# Designing a minibinder against a Bradyrhizobium DUF559 domain-containing protein

Target sequence: MNMEYFDSSDTDELTATGFKPFSACLAEAVDFAAMAREIGPGCDSPIEVSLGVRIRKALRVVGDETLTCQPRYFLDRYIYDLAISRKGRPFPMIIVECDGKDFHSSPEQRQNDAKKSKLAASKGIVLLRFIGSEIHCAPDDCLAKILQTMRFMRPAQLTQAQCDLLDAAGIKRHPPLRSYEPDW

Starting binder: MIPRFPPEKRERLIEILRQAIPIFEEVMDSVRRLIRQSGDGGSADLRAFLERLRRGYEIAKELERQLEAQ

Predicted starting complex, target first:
């Protein structure tokens, strides 16, 4: 199959012909295929693709072409799952780490995760970590946390007008707070 | 049930649908493999997506068939 010959003009033609529900479904399939190619095979790939597609869809709704979501972000010696960036800035604003199925993390893995977090922090990058069950069961909550982080960063990376666009599209921006916040 | 189209537009739509069908097949196969890799109990999001893909695939095949019959 040659994805190079299937583009937005084809989905626009389907929409103009009155096949809009089908063209939306096809666009979703194309988005998934594109993200899956960028991520490649791996044991955590399913949750990374699922969340990455949702992030990119939200960024398209925002309508700011300088905002990007890139999988497999390389920094120093580490590869991070997803990076949300603004073009022209030296580092992402947010890194998203998707931790797959949990067996006991080894001491080595926990040390590596701590080093990855410390490096991101040293560059001013906010690191958000989600486990596989959170993404499988409540991907909209994961996205809402990401969007909330973008809104409340200094400086804010989403304007109120952009938030209004997300609301109009039915995209959740307010994650659940209670169960996972520390009592301090 | 779909409208009759001028021959040039009908041919264009058929070509779009023929290109779309293998995309659905590829993505459905990929999602099925990903669901198997996720193990027990997880994958509700992927399973819902697979169902949407299955429906889109069936629609694509039916629309192509109807357009070819015109």
């Amino acid at each position: 199959m040659n994805m190079e010959y299937f583009d937005s003009s084809d989905t626009d033609e389907l929409t103009a012909t009155g096949f809009k529900p089908f063209s939306a479904c096809l666009a979703e399939a194309v988005d998934f295929a594109a993200m899956a190619r960028e991520i490649g095979p791996g044991c955590d790939s399913p949750i990374e693709v699922s969340l990455g597609v949702r992030i990119r869809k939200a960024l398209r709704v925002v309508g700011d072409e300088t905002l990007t979501c890139q999988p497999r972000y390389f920094l120093d010696r580490y590869i991070y799952d997803l990076a949300i960036s603004r073009k022209g800035r030296p580092f992402p604003m947010i890194i998203v780490e998707c931790d797959g199925k949990d067996f006991h993390s080894s001491p080595e893995q926990r040390q590596n995760d701590a080093k990855k977090s410390k490096l991101a922090a040293s560059k001013g990058i906010v690191l958000l970590r989600f486990i596989g069950s959170e993404i499988h069961c409540a991907p909209d909550d994961c996205l809402a946390k990401i969007l909330q982080t973008m809104r409340f960063m200094r400086p804010a990376q989403l304007t109120q007008a952009q938030c209004d666009l997300l609301d109009a599209a039915g995209i959740k921006r307010h994650p659940p707070l209670r169960s996972y916040e520390p009592d301090w | 049930m779909i409208p009759r189209f001028p021959p040039e537009k009908r041919e264009r739509l058929i070509e779009i649908l023929r290109q779309a069908i293998p995309i659905f097949e590829e993505v459905m196969d990929s999602v099925r493999r990903l669901i198997r890799q996720s193990g027990d109990g997880g994958s509700a999001d992927l399973r819902a997506f697979l169902e949407r893909l299955r429906r889109g695939y069936e629609i694509a095949k039916e629309l192509e068939r109807q357009l070819e019959a015109q």

All structures and effects here are computed: each verdict comes from how a predicted interface scores, not from an experiment.

## Around the target's Phe22 and Phe32

The first mutant changes two residues in the binder's second helix: phenylalanine 49 to tryptophan and isoleucine 59 to leucine. Phe49 lies against target Glu28 and Phe32, and Ile59 against target Phe22. The pair is predicted to be deleterious, so the starting design remains the baseline. Trp49 adds a hydrogen bond to target Glu28 and reaches Ala29, but Leu59 only grazes target Gly18 and Phe22. Looser packing there may outweigh the new bond, though the two mutations cannot be judged separately.

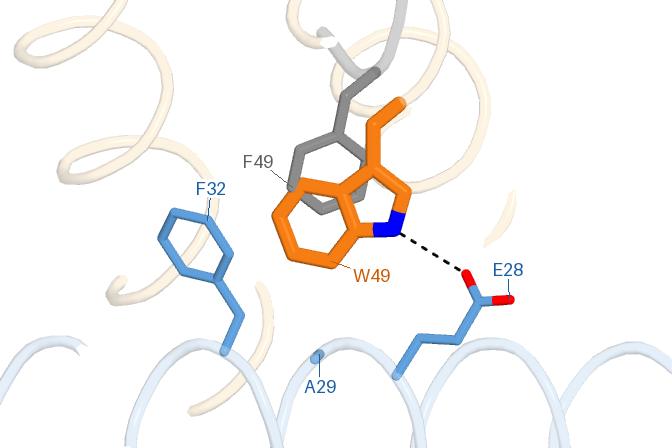
Phenylalanine 49 to tryptophan, with the old side chain in gray, the new one in orange, and target Glu28, Ala29 and Phe32 in blue. Dashes in these pictures mark polar contacts in a single prediction; the discussion ignores those that don't recur across predictions.

In the first helix, leucine 17 to valine is combined with leucine 34 to tyrosine. Leu17 touches target Phe22, while Leu34 sits on target Phe32 and Pro46. Predicted binding is improved, and this mutant becomes the baseline. Tyr34 keeps both of leucine's partners, whereas Val17 almost leaves Phe22, which binder Leu63 now reaches. An aromatic ring offers a broad face to phenylalanine and proline, making the tyrosine a plausible source of the gain.

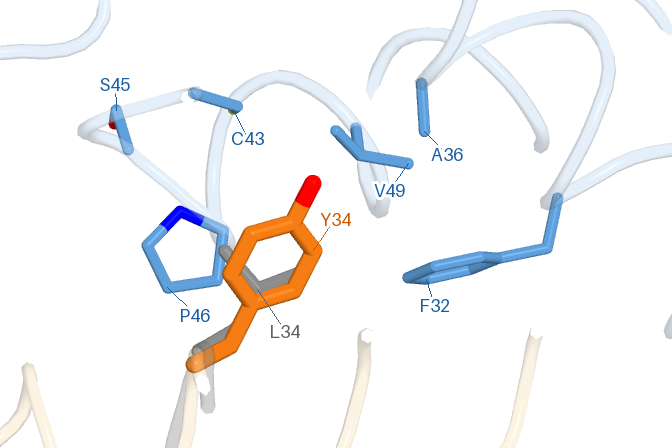
Leucine 34 to tyrosine, shown with target Phe32, Ala36, Cys43, Ser45, Pro46 and Val49.

The next mutant carries valine 17 to leucine, tyrosine 34 to isoleucine, aspartate 45 to threonine and glycine 56 to valine. In the baseline, Val17 brushes target Phe22, Tyr34 spans target Phe32 and Pro46, Asp45 forms a salt bridge with target Arg54, and Gly56 just meets target Phe22 and Cys25. The modelled interaction gets much weaker, and nothing is kept. Leu17 regains Phe22, but Ile34 loses Phe32 and Thr45 cannot replace the salt bridge. Val56 presses on target Phe19, Pro21, Phe22 and Cys25, while binder Leu53, Ile59 and Ala60 lose their former partners. Bulk in place of glycine may push the second helix out of position.

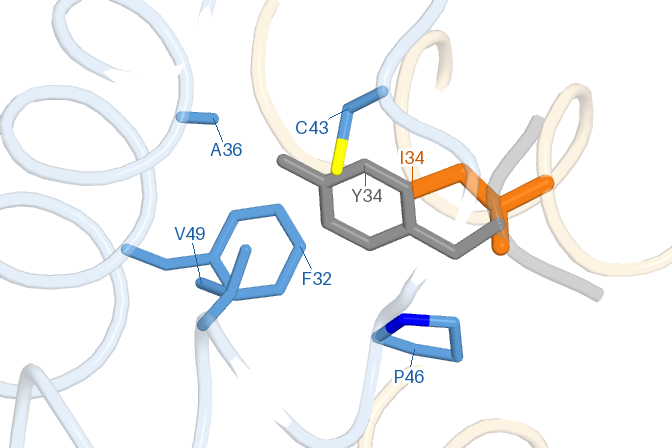
Tyrosine 34 to isoleucine, with target Phe32, Ala36, Cys43, Pro46 and Val49.

## The two ends of the site

Four mutations now arrive together: methionine 1 to glycine, isoleucine 16 to histidine, serine 38 to leucine and leucine 46 to phenylalanine. Met1 and Ser38 have no stable partner in the baseline, Ile16 touches target Phe6 and Asp10, and Leu46 skims target Pro46. Predicted affinity is higher, and all four enter the baseline. Gly1 stays free, while His16 keeps the old contacts and adds a hydrogen bond to target Thr11. At the other end, Leu38 covers target Pro46 and His136, Phe46 meets target Pro46 and Ser50, and Tyr34 extends to target Val49. Enclosing the proline with large hydrophobic side chains probably helps, although no single mutation can claim the credit.

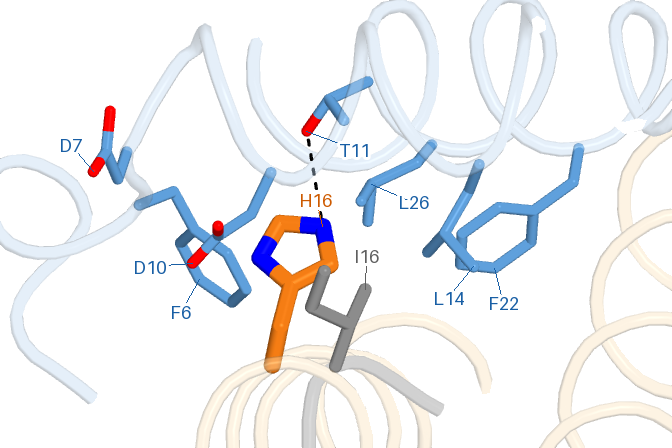
Isoleucine 16 to histidine, with target Phe6, Asp7, Asp10, Thr11, Leu14, Phe22 and Leu26.

Consider next arginine 12 to tyrosine, leucine 13 to methionine, arginine 33 to lysine and leucine 38 to alanine. The two arginines form salt bridges with target Asp10 and Asp44, respectively. Leu13 touches target Asp10, Glu13 and Leu14, and Leu38 touches target Pro46 and His136. This mutant is inferior by the score and is set aside. The binder shifts, with Tyr12 hydrogen-bonding to the backbone of target Asn2 and lying on Tyr5 and Phe6, and Met13 meeting target Phe6 and Phe19. Lys33 and Ala38 hold nothing steadily. The new contacts apparently do not repay the loss of the arginine bridges and the leucine's packing.

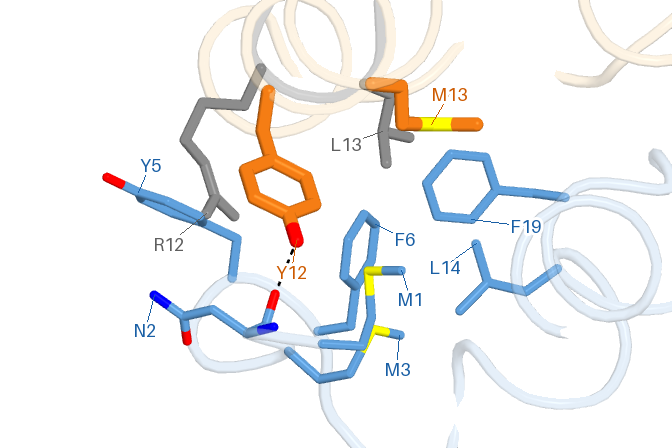
Arginine 12 to tyrosine and leucine 13 to methionine, with target Met1, Asn2, Met3, Tyr5, Phe6, Leu14 and Phe19.

Serine 30 to methionine is paired with phenylalanine 46 to valine. Ser30 rests on target Phe32, and Phe46 on target Pro46 and Ser50. Predicted binding is sharply reduced, so the baseline stands. Met30 adds target Ala36, but Val46 gives up both partners and only grazes target His136. Binder Leu38 also leaves Pro46, and Tyr34 leaves Val49. The ring at position 46 may therefore support its neighbours as well as making contacts of its own.

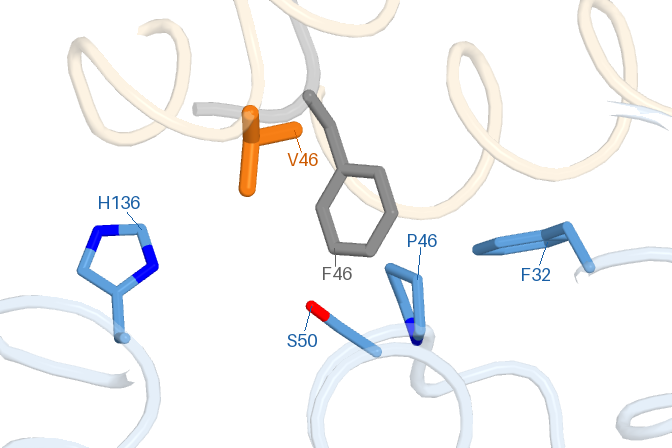
Phenylalanine 46 to valine, with target Phe32, Pro46, Ser50 and His136.

## The binder's first helix and its neighbours

Another mutant combines phenylalanine 24 to valine, valine 27 to phenylalanine, phenylalanine 46 to isoleucine and phenylalanine 49 to tyrosine. Phe24 covers target Phe22, Cys25, Leu26 and Ala29, and Val27 fits against target Ala29, Phe32 and Ala33. Phe46 touches target Pro46 and Ser50, while Phe49 touches target Glu28 and Phe32. The set is predicted to be strongly deleterious and is dropped. The binder can no longer be placed reliably, so there are no new contacts to read. Shrinking positions 24 and 46 could leave gaps, while a ring at 27 could crowd the target helix.

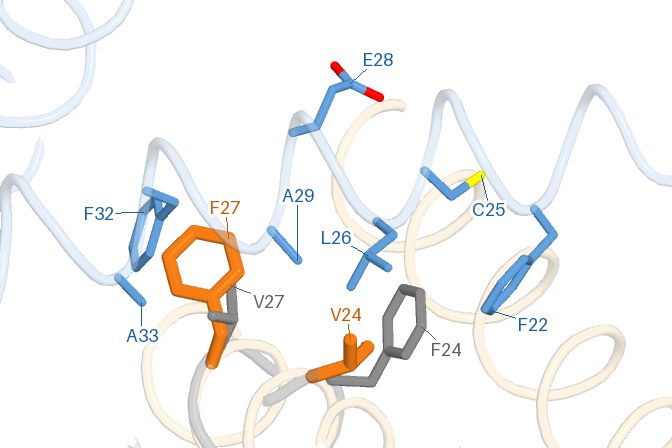
Valine 27 to phenylalanine and phenylalanine 24 to valine, overlaid on the baseline pose with target Phe22, Cys25, Leu26, Glu28, Ala29, Phe32 and Ala33.

Glutamine 19 to asparagine comes with arginine 55 to glutamate in the second helix. Gln19 touches target Phe6, and Arg55 has no lasting contact. The modelled interaction gets stronger, and both mutations are carried into the baseline. Neither new side chain engages the target steadily. Instead, the binder's amino-terminal loop settles in, with Pro3 on target Glu13 and Phe5 on target Asp10 and Leu14, while binder Phe24 loses target Ala29 and Leu63 loses target Phe19. The benefit seems indirect, and the contacts do not reveal how the mutations produce it.

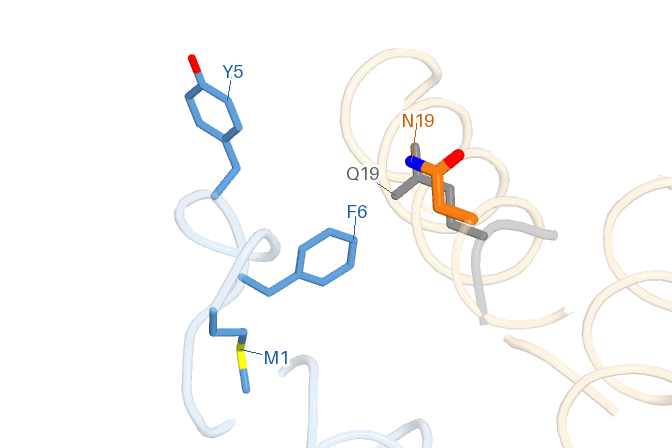
Glutamine 19 to asparagine, with target Met1, Tyr5 and Phe6.

Now take valine 27 to isoleucine with glutamine 37 to asparagine. Val27 sits against target Ala29, Phe32 and Ala33. Gln37 hydrogen-bonds to the backbone of target Gly42 and Cys43 and touches Pro46. Predicted affinity is much lower, and the baseline is retained. The binder moves, Ile27 loses Ala29, Asn37 has no stable partner, and binder Pro3 and Phe5 lose their earlier contacts. Each mutation differs by just one methylene group, but asparagine is probably too short to reach the target loop, and isoleucine may be too large for its niche.

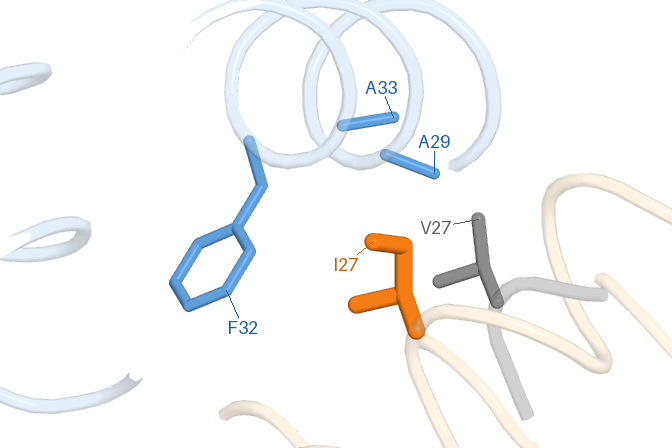
Valine 27 to isoleucine, with target Ala29, Phe32 and Ala33.

The following mutant has isoleucine 23 to leucine and alanine 60 to tyrosine. Ile23 contacts target Leu26 and Val30, and Ala60 contacts target Phe22. By the score it is inferior, and it is not adopted. Leu23 trades Leu26 for target Ala29, while Tyr60 reaches both Phe22 and Leu26. Binder Pro3, Phe5 and Lys9 each lose a contact near the target's amino terminus, suggesting that repacking the centre disturbs that end of the site.

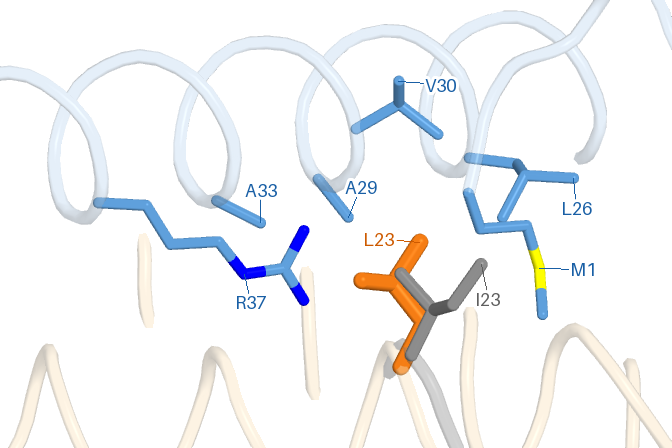
Isoleucine 23 to leucine, with target Met1, Leu26, Ala29, Val30, Ala33 and Arg37.

Glutamine 37 to histidine is tested alongside arginine 52 to valine. Gln37 bonds to the backbone of target Gly42 and Cys43, and Arg52 forms a salt bridge with target Glu28. Predicted binding is reduced, leaving the baseline in place. His37 finds no steady partner, and Val52 exchanges the bridge for contact with target Cys25. The binder's amino-terminal loop also loses contacts. Since neither histidine nor asparagine keeps the backbone bonds, glutamine's combination of reach, flexibility and an amide appears to suit position 37.

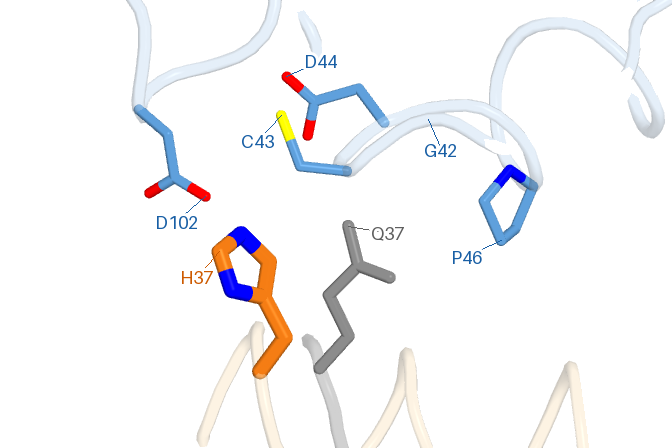
Glutamine 37 to histidine, with target Gly42, Cys43, Asp44, Pro46 and Asp102.

## From the target's amino terminus to its central helix

Leucine 13 to valine is joined by isoleucine 59 to phenylalanine. Leu13 now nestles among target Met3, Phe6, Leu14 and Phe19, while Ile59 touches target Gly18 and Phe22. Predicted affinity is lower, and neither mutation is kept. Phe59 spreads onto target Thr17 and Phe19 as well, but Val13 makes only glancing contact with target Phe6, Asp10 and Leu14. Binder Lys9 switches its salt bridge from target Asp10 to Glu13. A likely cost is that valine underfills the hydrophobic patch that leucine occupied.

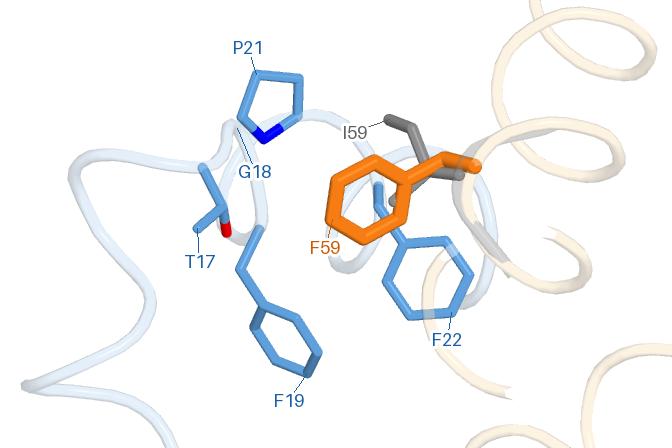
Isoleucine 59 to phenylalanine, with target Thr17, Gly18, Phe19, Pro21 and Phe22.

Next come lysine 9 to glutamate and valine 27 to alanine. Lys9 touches target Phe6 and pairs with Asp10, and Val27 meets target Ala29, Phe32 and Ala33. The modelled interaction gets weaker, so the baseline holds. Glu9 places a negative charge near target Glu13, where repulsion is expected, and Ala27 retains only Ala29. Either could explain the decline. Taken with the isoleucine and phenylalanine mutants, this suggests that valine is about the size position 27 can use, though it is never changed alone.

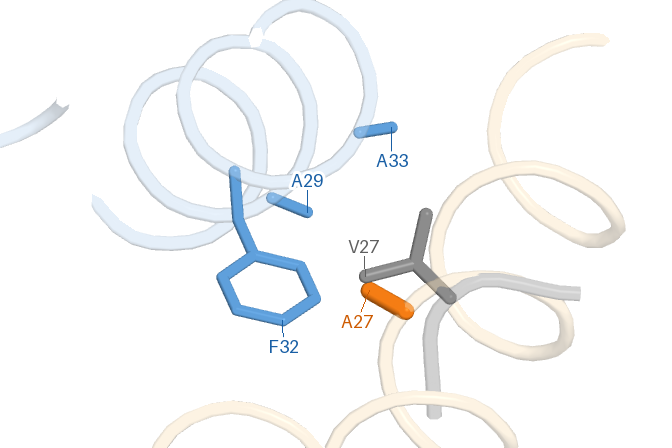
Valine 27 to alanine, with target Ala29, Phe32 and Ala33.

A further mutant carries phenylalanine 5 to tyrosine, histidine 16 to phenylalanine, proline 22 to alanine and valine 31 to alanine. Phe5 touches target Phe6, Asp10 and Leu14, and His16 now lies on target Met3, Phe19 and Phe22. Pro22 has no stable partner, and Val31 touches target Phe32. This combination is far inferior by the score and is discarded. The binder repositions, with Tyr5 hydrogen-bonding to target Glu13 and Phe16 contacting target Phe6, Asp10, Thr11, Leu14, Phe22 and Leu26. Ala22 stays free, and Ala31 loses Phe32. Broad contact by one residue evidently need not improve the whole fit, and removing the proline might also reshape the helix.

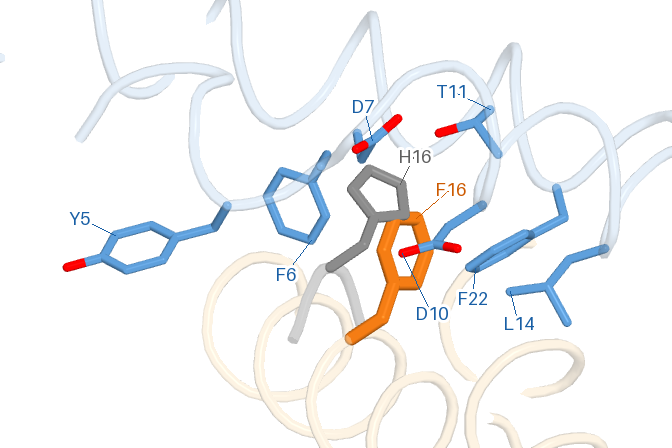
Histidine 16 to phenylalanine, with target Tyr5, Phe6, Asp7, Asp10, Thr11, Leu14 and Phe22.

Valine 31 to phenylalanine is coupled with glycine 56 to aspartate. Val31 leans on target Phe32, and Gly56 lies just within reach of target Phe22 and Cys25. Predicted binding is greatly reduced, and the baseline is unchanged. No trustworthy arrangement of the complex emerges. The ring at 31 may crowd Phe32, while aspartate would bring bulk and charge to a nonpolar surface. Together with the earlier valine at 56, this hints that there is little room for a side chain there.

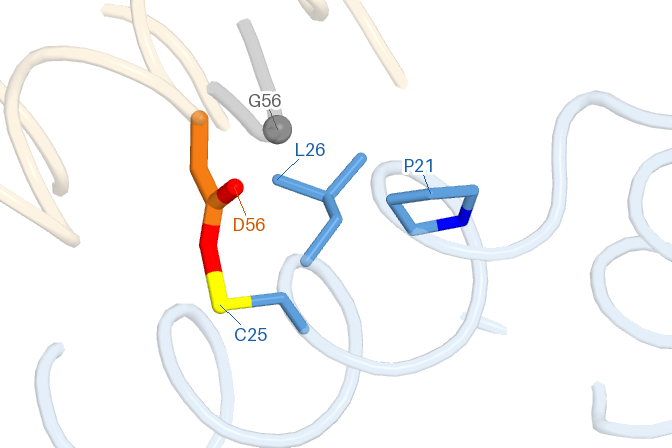
Glycine 56 to aspartate, with target Pro21, Cys25 and Leu26.

## What the target wants from a binder

The best design is the baseline established by glutamine 19 to asparagine and arginine 55 to glutamate. It also inherits Gly1, His16, Val17, Tyr34, Leu38 and Phe46. It is far superior to the starting design by the score, and its interface is predicted with confidence.

Final binder: GIPRFPPEKRERLIEHVRNAIPIFEEVMDSVRRYIRQLGDGGSADFRAFLERLREGYEIAKELERQLEAQ

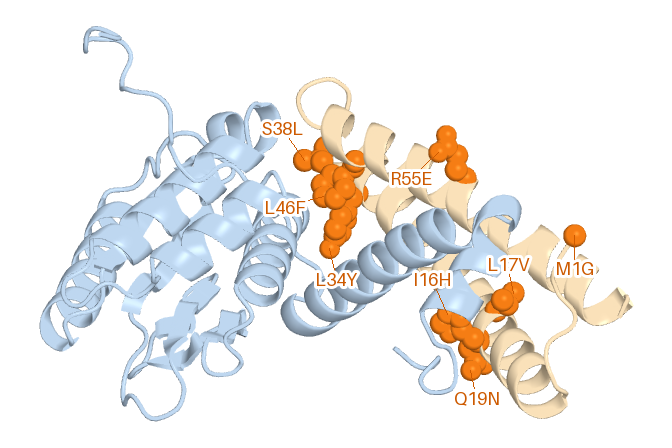
The final complex, with the target in pale blue, the binder in pale orange and the side chains that differ from the start as orange spheres.

Because every mutant combines mutations, preferences at single positions remain inferences. The predictions favor large hydrophobic side chains around target Pro46, with aromatic rings at binder positions 34 and 46 and leucine at 38. Along the target helix from Phe22 to Ala33, they favor matched sizes: phenylalanine at binder positions 24 and 49, isoleucine at 23 and 59, valine at 27 and 31, and very small residues at 56 and 60. Near the target's amino terminus, binder Phe5, Leu13 and His16 cover a largely hydrophobic patch.

The favored polar contacts are binder Lys9 with target Asp10, binder Arg52 with target Glu28, binder Asp45 with target Arg54, and binder Gln37 with the backbone of target Gly42 and Cys43. The predictions argue against shrinking the side chains around Pro46, adding bulk at binder positions 27, 31 or 56, replacing the glutamine at 37, or placing a negative charge near target Asp10 and Glu13.